The binder covers a largely helical surface of Entamoeba Enhancer of yellow 2 transcription factor, where a long stretch of nonpolar side chains runs beside a cluster of glutamates. All structures and binding outcomes described here are computed, not measured.

Target sequence: MTTNLETNQVEYFVQNPASEAIVMKSYTKLSECGWRQYMIGKIGEDLRTLTESGVHPERLTEQKLEEIVQKHLDDFPPEIMNELMSDIIGFYEKA

Starting binder, 65 residues: SLEEHHQRLAEKVSAKIAGKMVEKMDKEIEGMGGEERKLYRLAILTFGVIMYSILMDILTTVFAQ

A model of the two together, with the target as the first chain:
Amino acid sequence: MTTNLETNQVEYFVQNPASEAIVMKSYTKLSECGWRQYMIGKIGEDLRTLTESGVHPERLTEQKLEEIVQKHLDDFPPEIMNELMSDIIGFYEKA
Amino acid sequence: SLEEHHQRLAEKVSAKIAGKMVEKMDKEIEGMGGEERKLYRLAILTFGVIMYSILMDILTTVFAQ
Repeated sequence: MTTNLETNQVEYFVQNPASEAIVMKSYTKLSECGWRQYMIGKIGEDLRTLTESGVHPERLTEQKLEEIVQKHLDDFPPEIMNELMSDIIGFYEKA
Repeated sequence: SLEEHHQRLAEKVSAKIAGKMVEKMDKEIEGMGGEERKLYRLAILTFGVIMYSILMDILTTVFAQ
């Protein structure tokens, strides 16, 4: 049976309170493994360097912020992504 | 305002990062069933929501003090 995960299913998942629990669980795990703190520190350092070089906060561009984030994103823990997928599968199996 | 500018940046960047992750993973999940691929895309979009929260935290910490 096809559950049509396109527009309807995405909106159902996002608006459902259970999805908030899944997001919070993943957020907590990223904090526990240190990845969140690592990203905040590294991205924050790069942003502060920009402001010290004369870039005003209002002039921060989407492209520049994306560049900074992408530079540090390679260290994302794959086991957390796998666990998030398992949680989402479990969400739909209980529905 | 500066807060509105940073909110838009966080929203756009988190969405763009999630979209790039979907594109990168499409080849790696090509052998999955159609429903499984959709669930994987939802996981990546959920990661995008997490990235939005992280980006707002960073921007607030660095610029709004």

The binder's first helix follows target residues Pro57 to Val69, including Glu58, Glu62 and Glu66. Its second helix crosses nonpolar residues such as target Trp35, Phe76, Leu84 and Tyr92. Every edit is made to the binder, and each variant is built from and compared with the reference, the best design so far, initially the starting binder.

The first variant has lysine in place of His5, which hydrogen-bonds to the backbone of target Glu58 and Leu60. It is predicted to bind as strongly as the reference, so the edit is not kept. Lysine retains the bond to Glu58, suggesting that the one to Leu60 is dispensable.

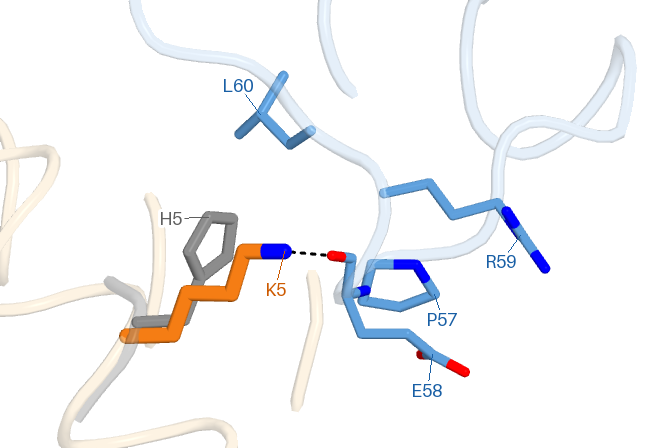
Lysine (orange) in place of His5 (gray), with target Pro57 through Leu60 in blue. In every panel, a dashed line is a polar contact in that particular model; only those that persist from model to model count as bonds in the text.

Next come methionine in place of Ser53, which grazes target Tyr27, and tyrosine in place of Ile58, which rests on target Ile40 and Ile43. Predicted binding drops sharply, and both edits are discarded. The binder cannot be placed reliably on the target. Both side chains grow, so crowding is plausible, but neither edit can be singled out.

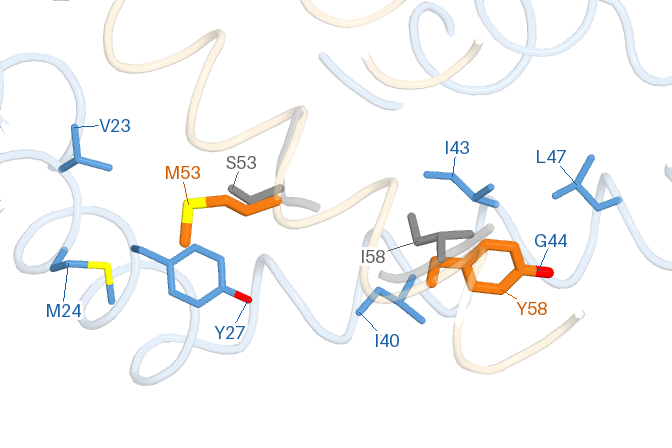
Methionine in place of Ser53 and tyrosine in place of Ile58, with target Tyr27, Ile40 and Ile43.

Arginine in place of Leu2, which touches target Pro57 and Glu58, is paired with isoleucine in place of Lys38, which has no lasting partner. Next to the reference, this variant is expected to bind equally well, and it is set aside. Arg2 trades Pro57 for a salt bridge to Glu58, and Ile38 meets target Glu6 and Gln9. Gains and losses may cancel.

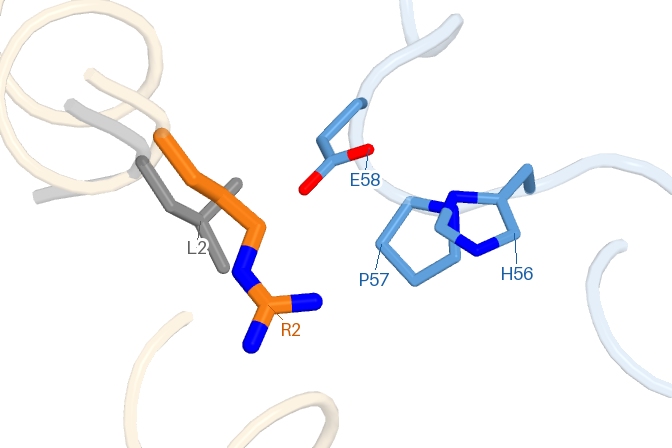
Arginine in place of Leu2, with target His56, Pro57 and Glu58.

Methionine in place of Glu36 changes a second-helix residue with no consistent target contact. The variant is modelled to bind as strongly as the reference, which stands. Methionine only brushes target Met85, probably burying too little surface to matter.

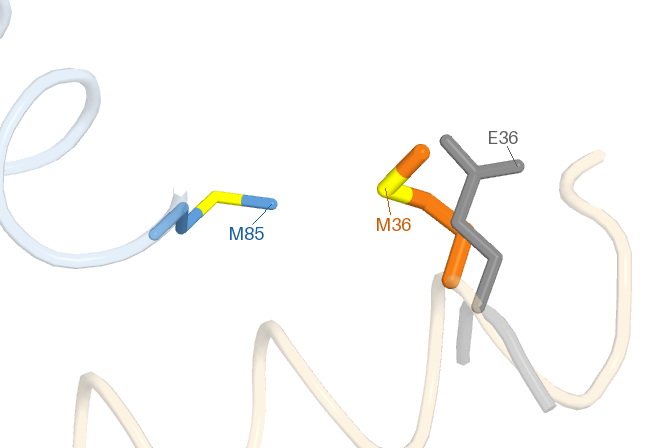
Methionine in place of Glu36, with target Met85.

Serine in place of Glu36 puts a small, neutral side chain at the same unengaged position. Computed binding stays level, and glutamate is retained. Serine finds no regular partner either, so the charge here appears unimportant.

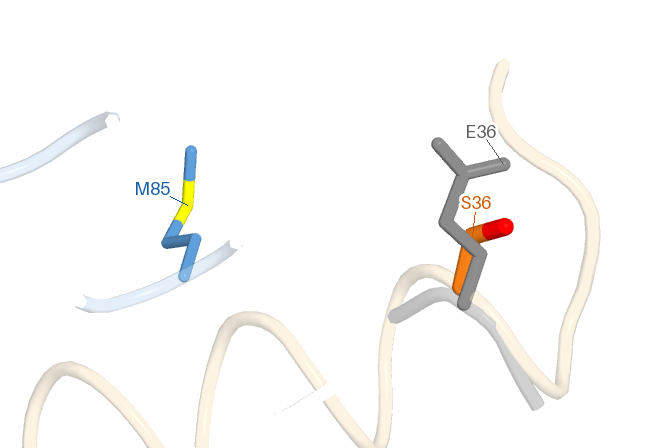
Serine in place of Glu36, with target Met85.

Isoleucine in place of Leu42 reshapes a side chain lying against target Val10 and Tyr92. The variant and the reference are predicted to bind equally well, so leucine stays. Isoleucine keeps Tyr92 and exchanges Val10 for target Gln9 and Ile88. This patch seems to accept either branching pattern.

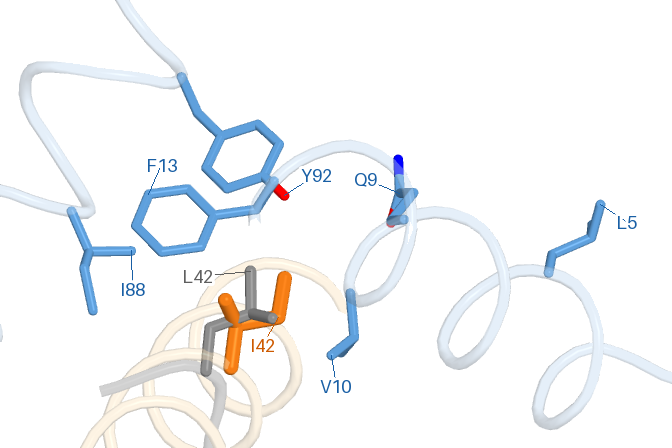
Isoleucine in place of Leu42, with target Gln9, Val10, Ile88 and Tyr92.

Glycine in place of Ala43 removes a methyl group that contacts target Leu84 and Met85. The variant is computed to bind as strongly as the reference and is not adopted. Glycine only skims these residues, while binder Lys38 gains target Glu6. The methyl group apparently contributes little.

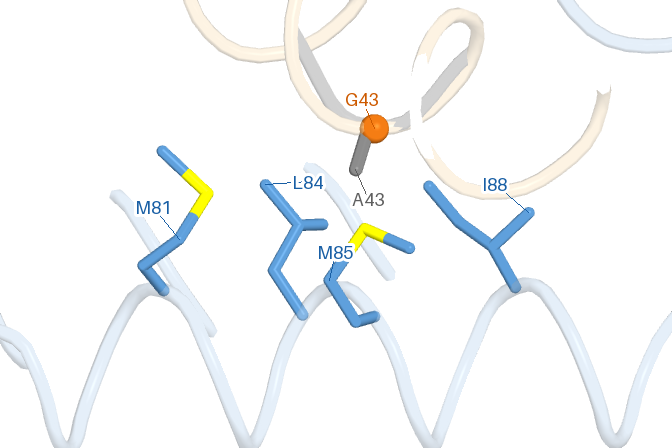
Glycine in place of Ala43, with target Met81, Leu84, Met85 and Ile88.

Lysine in place of Leu9 comes with arginine in place of Lys12. The leucine sits against target Leu60, Thr61 and Glu62, and Lys12 also touches Glu62. Predicted binding falls steeply, and the pair is rejected. No dependable bound arrangement emerges. Burying a charge where leucine sat could be costly, although the edits are not tested separately.

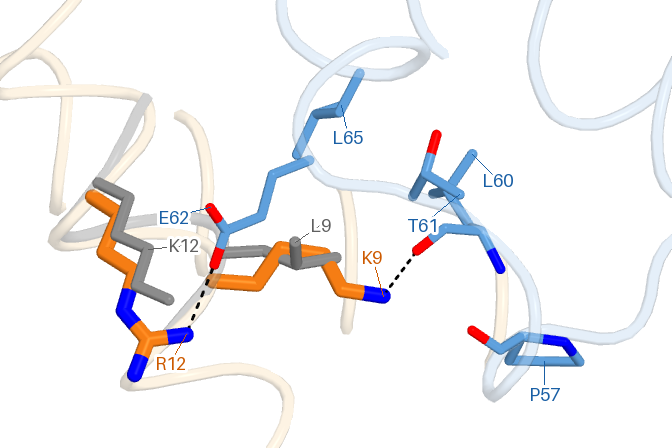
Lysine in place of Leu9 and arginine in place of Lys12, with target Leu60, Thr61, Glu62 and Leu65.

Glutamate in place of Lys12 reverses the charge beside target Glu62. Compared with the reference, the variant is expected to bind equally well, and lysine remains. Glu12 still leans on Glu62 despite their like charges. This tolerance hints that the preceding loss owes more to position 9.

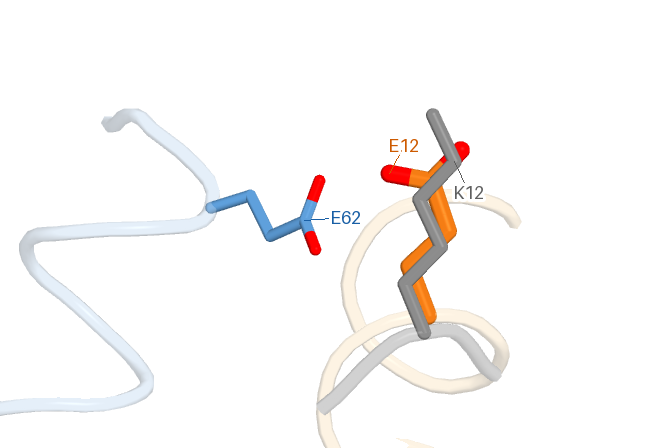
Glutamate in place of Lys12, with target Glu62.

Tyrosine in place of Glu36 brings a ring to a position without a stable contact. The variant is predicted to bind as strongly as the reference, which is unchanged. Tyrosine reaches target Met85, while binder Leu42 and Thr46 pick up target Phe13 and Val23, respectively. These added contacts bring no evident benefit, perhaps because position 36 is peripheral.

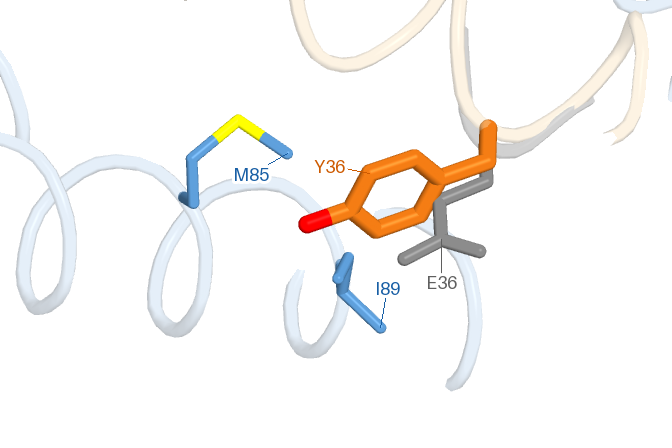
Tyrosine in place of Glu36, with target Met85 and Ile89.

Valine in place of Glu35 alters the neighbouring residue, also without a regular target partner. Modelled binding stays level, and the edit is left behind. Valine likewise makes no lasting contact, consistent with a position outside the interface.

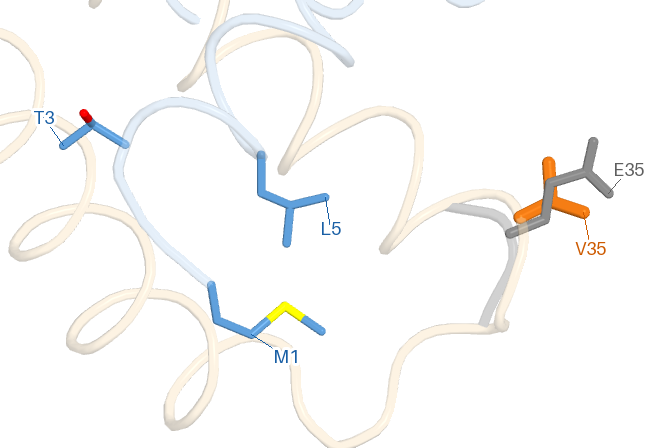
Valine in place of Glu35, with target Met1, Thr3 and Leu5.

Valine in place of Ile54 shortens a side chain resting on target Trp35 and Arg36. Next to the reference, the variant is computed to bind equally well, so isoleucine stays. Valine makes only glancing contact with target Tyr27, Arg36 and Ile40. A snug fit here seems unnecessary in this arrangement.

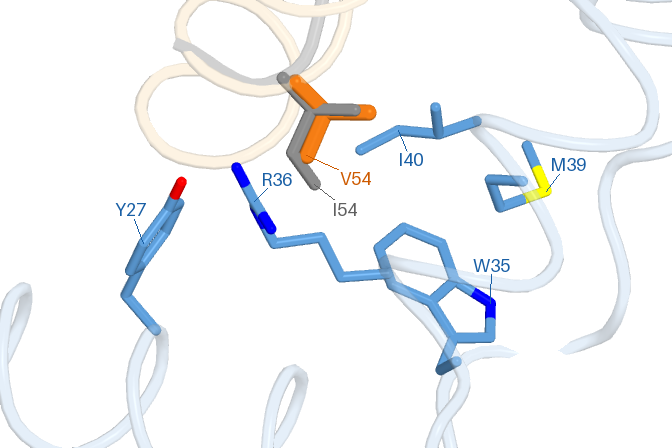
Valine in place of Ile54, with target Tyr27, Trp35, Arg36 and Ile40.

Tyrosine in place of Ala43 enlarges the residue facing target Leu84 and Met85. The variant is predicted to bind more strongly and becomes the reference. Tyrosine keeps both partners and adds target Phe76 and Met81. Nearby, binder Phe47 trades target Met81 for Leu73, and binder Ile50 gains Phe76. The ring probably fills nonpolar space that alanine and glycine both leave empty.

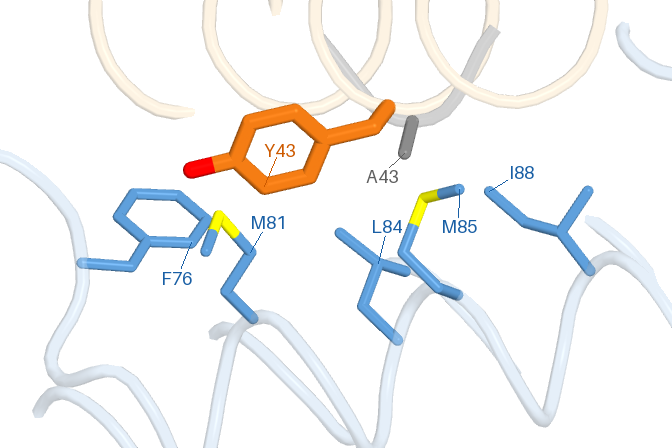
Tyrosine in place of Ala43, with target Phe76, Met81, Leu84 and Met85.

With Tyr43 carried forward, the next variant has leucine in place of Ile50 and methionine in place of Val62. Ile50 now touches target Val23, Tyr27, Leu30 and Phe76, and Val62 touches target Arg48. Expected binding drops, and neither edit is kept. Leu50 contacts only target Ser26 and Tyr27, Met62 adds target Gly44, and binder Tyr43 loses Phe76. Poorer nonpolar packing around position 50 is a possible cause, though methionine may contribute.

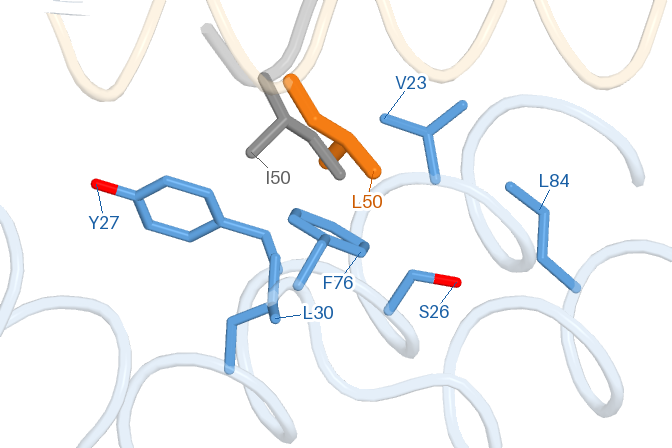
Leucine in place of Ile50, with target Val23, Ser26, Tyr27, Leu30 and Phe76.

Asparagine in place of Lys38, here against target Gln9, accompanies leucine in place of Thr46, which meets target Val23 and Leu84. The variant is modelled to bind worse than the reference and is discarded. Asn38 makes only faint contact, while Leu46 adds target Phe13 and Ile88. Contacts rearrange elsewhere, with binder Tyr43 losing target Phe76 and binder Phe47 losing target Leu73. The bulkier leucine may disturb its neighbours, but its effect is not isolated.

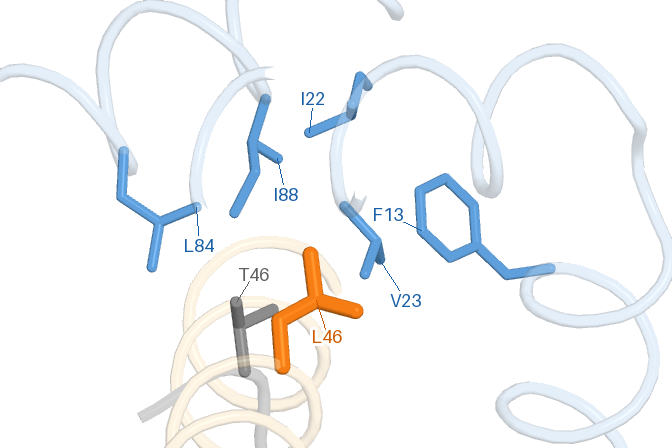
Leucine in place of Thr46, with target Phe13, Val23, Leu84 and Ile88.

Glutamate in place of Leu42 changes a residue now contacting target Val10, Phe13, Ile88 and Tyr92. The variant is predicted to bind less strongly than the reference, so leucine remains. Glutamate holds only Phe13 and Tyr92, and binder Tyr43 again loses target Phe76. Given the earlier tolerance of isoleucine, the likely cost is a charge in nonpolar surroundings.

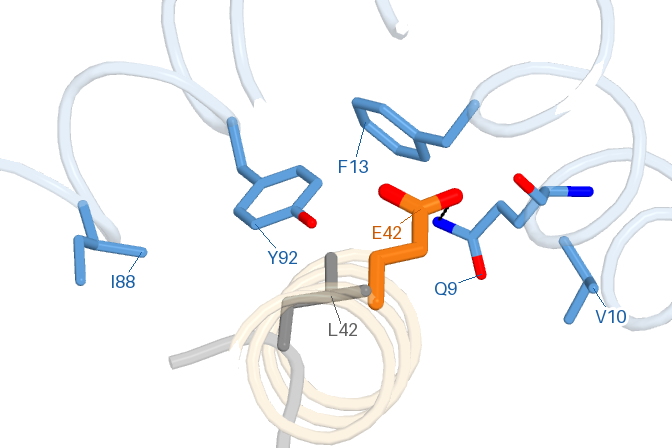
Glutamate in place of Leu42, with target Val10, Phe13, Ile88 and Tyr92.

Tryptophan in place of Tyr43 is combined with isoleucine in place of Leu59. The tyrosine covers target Phe76, Met81, Leu84 and Met85, while the leucine lightly brushes target Leu47, Leu60 and Leu65. Computed binding drops a long way, and the reference stands. Tryptophan keeps the same partners and hydrogen-bonds to the Met81 backbone, Ile59 grazes Leu65, and binder Ile50 loses Phe76. These contacts do not explain so large a loss, and either edit could be responsible.

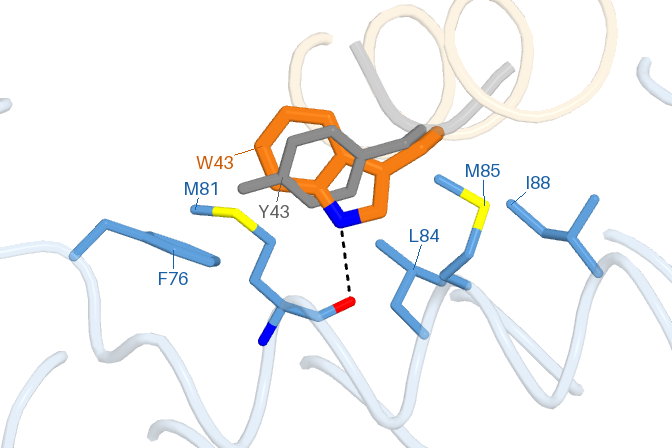
Tryptophan in place of Tyr43, with target Phe76, Met81, Leu84 and Met85.

Lysine in place of His5 returns, together with isoleucine in place of Phe63. The histidine bonds to the backbone of target Glu58 and Leu60, and the phenylalanine lies against target Pro57. Next to the reference, this variant is predicted to bind far better, and both edits are kept. Lys5 retains the Glu58 bond, Ile63 has no persistent contact, and the binder shifts on the target. Binder Met25 gains target Met85 and binder Arg41 gains target Glu6, while binder Tyr43 leaves target Phe76. Since Lys5 alone makes no clear difference in the starting design, removing the phenylalanine ring may be what permits a better seating. That edit is never tested alone, however, so the gain belongs to the pair.

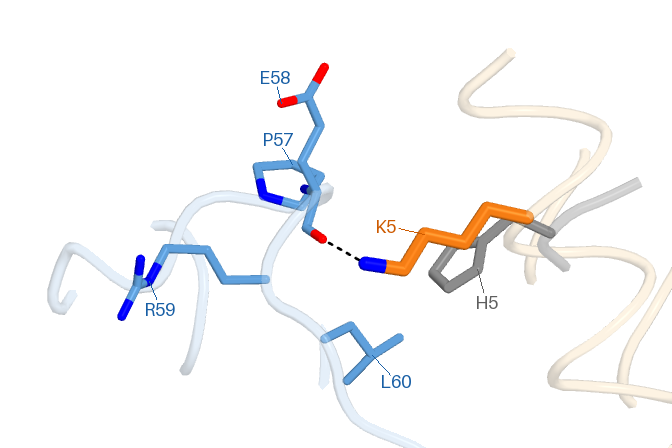
Lysine in place of His5, with target Pro57, Glu58, Arg59 and Leu60.

This variant, carrying Lys5, Tyr43 and Ile63, is the best overall. Its interface is modelled with confidence, and it is predicted to bind far better than the start.

Final sequence: SLEEKHQRLAEKVSAKIAGKMVEKMDKEIEGMGGEERKLYRLYILTFGVIMYSILMDILTTVIAQ

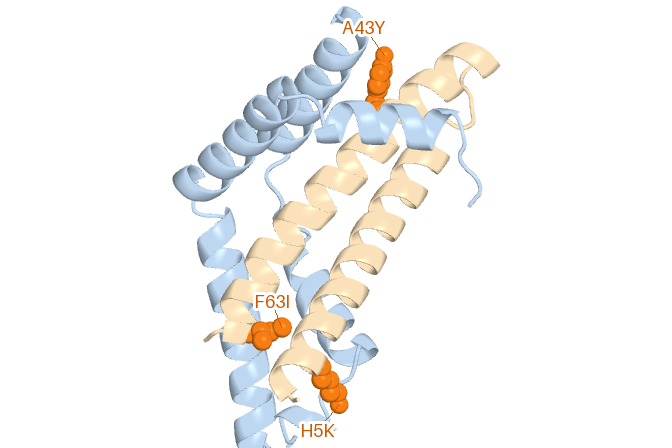
The whole final complex, with the target pale blue, the binder pale orange and the edited Lys5, Tyr43 and Ile63 side chains as orange spheres.

The predictions favor a binder whose second helix presents a broad nonpolar face. Position 42 suits leucine or isoleucine beside target Tyr92. Position 43 does better with tyrosine than with a tiny side chain, and in the final arrangement its ring lies on target Ile88, Ile89 and Tyr92. Binder Phe47, Ile50, Ile54, Ile58, Leu59 and Val62 continue this face. Polar contacts border it: binder Thr46 hydrogen-bonds to target Tyr92, and binder Arg41 and Asp57 form salt bridges with target Glu6 and Arg36, respectively.

On the first helix, the favored design has nonpolar Leu9, Val13 and Ile17, hydrogen-bonding side chains at positions 5 and 6 for the target backbone, and Lys16 and Lys20 opposite target Glu66. Several of these roles rest on modelled contacts alone. Binder positions 12, 35 and 36 tolerate the single edits tried, and position 63 needs no aromatic ring when Lys5 and Tyr43 are present.

The predictions argue against a negative charge at binder position 42. They also disfavor, as pairs, Lys9 with Arg12, Met53 with Tyr58 and Trp43 with Ile59, and less severely Leu50 with Met62 and Asn38 with Leu46. Extra bulk or extra contacts alone do not assure stronger predicted binding, which appears to depend on how the whole helical face sits on the target.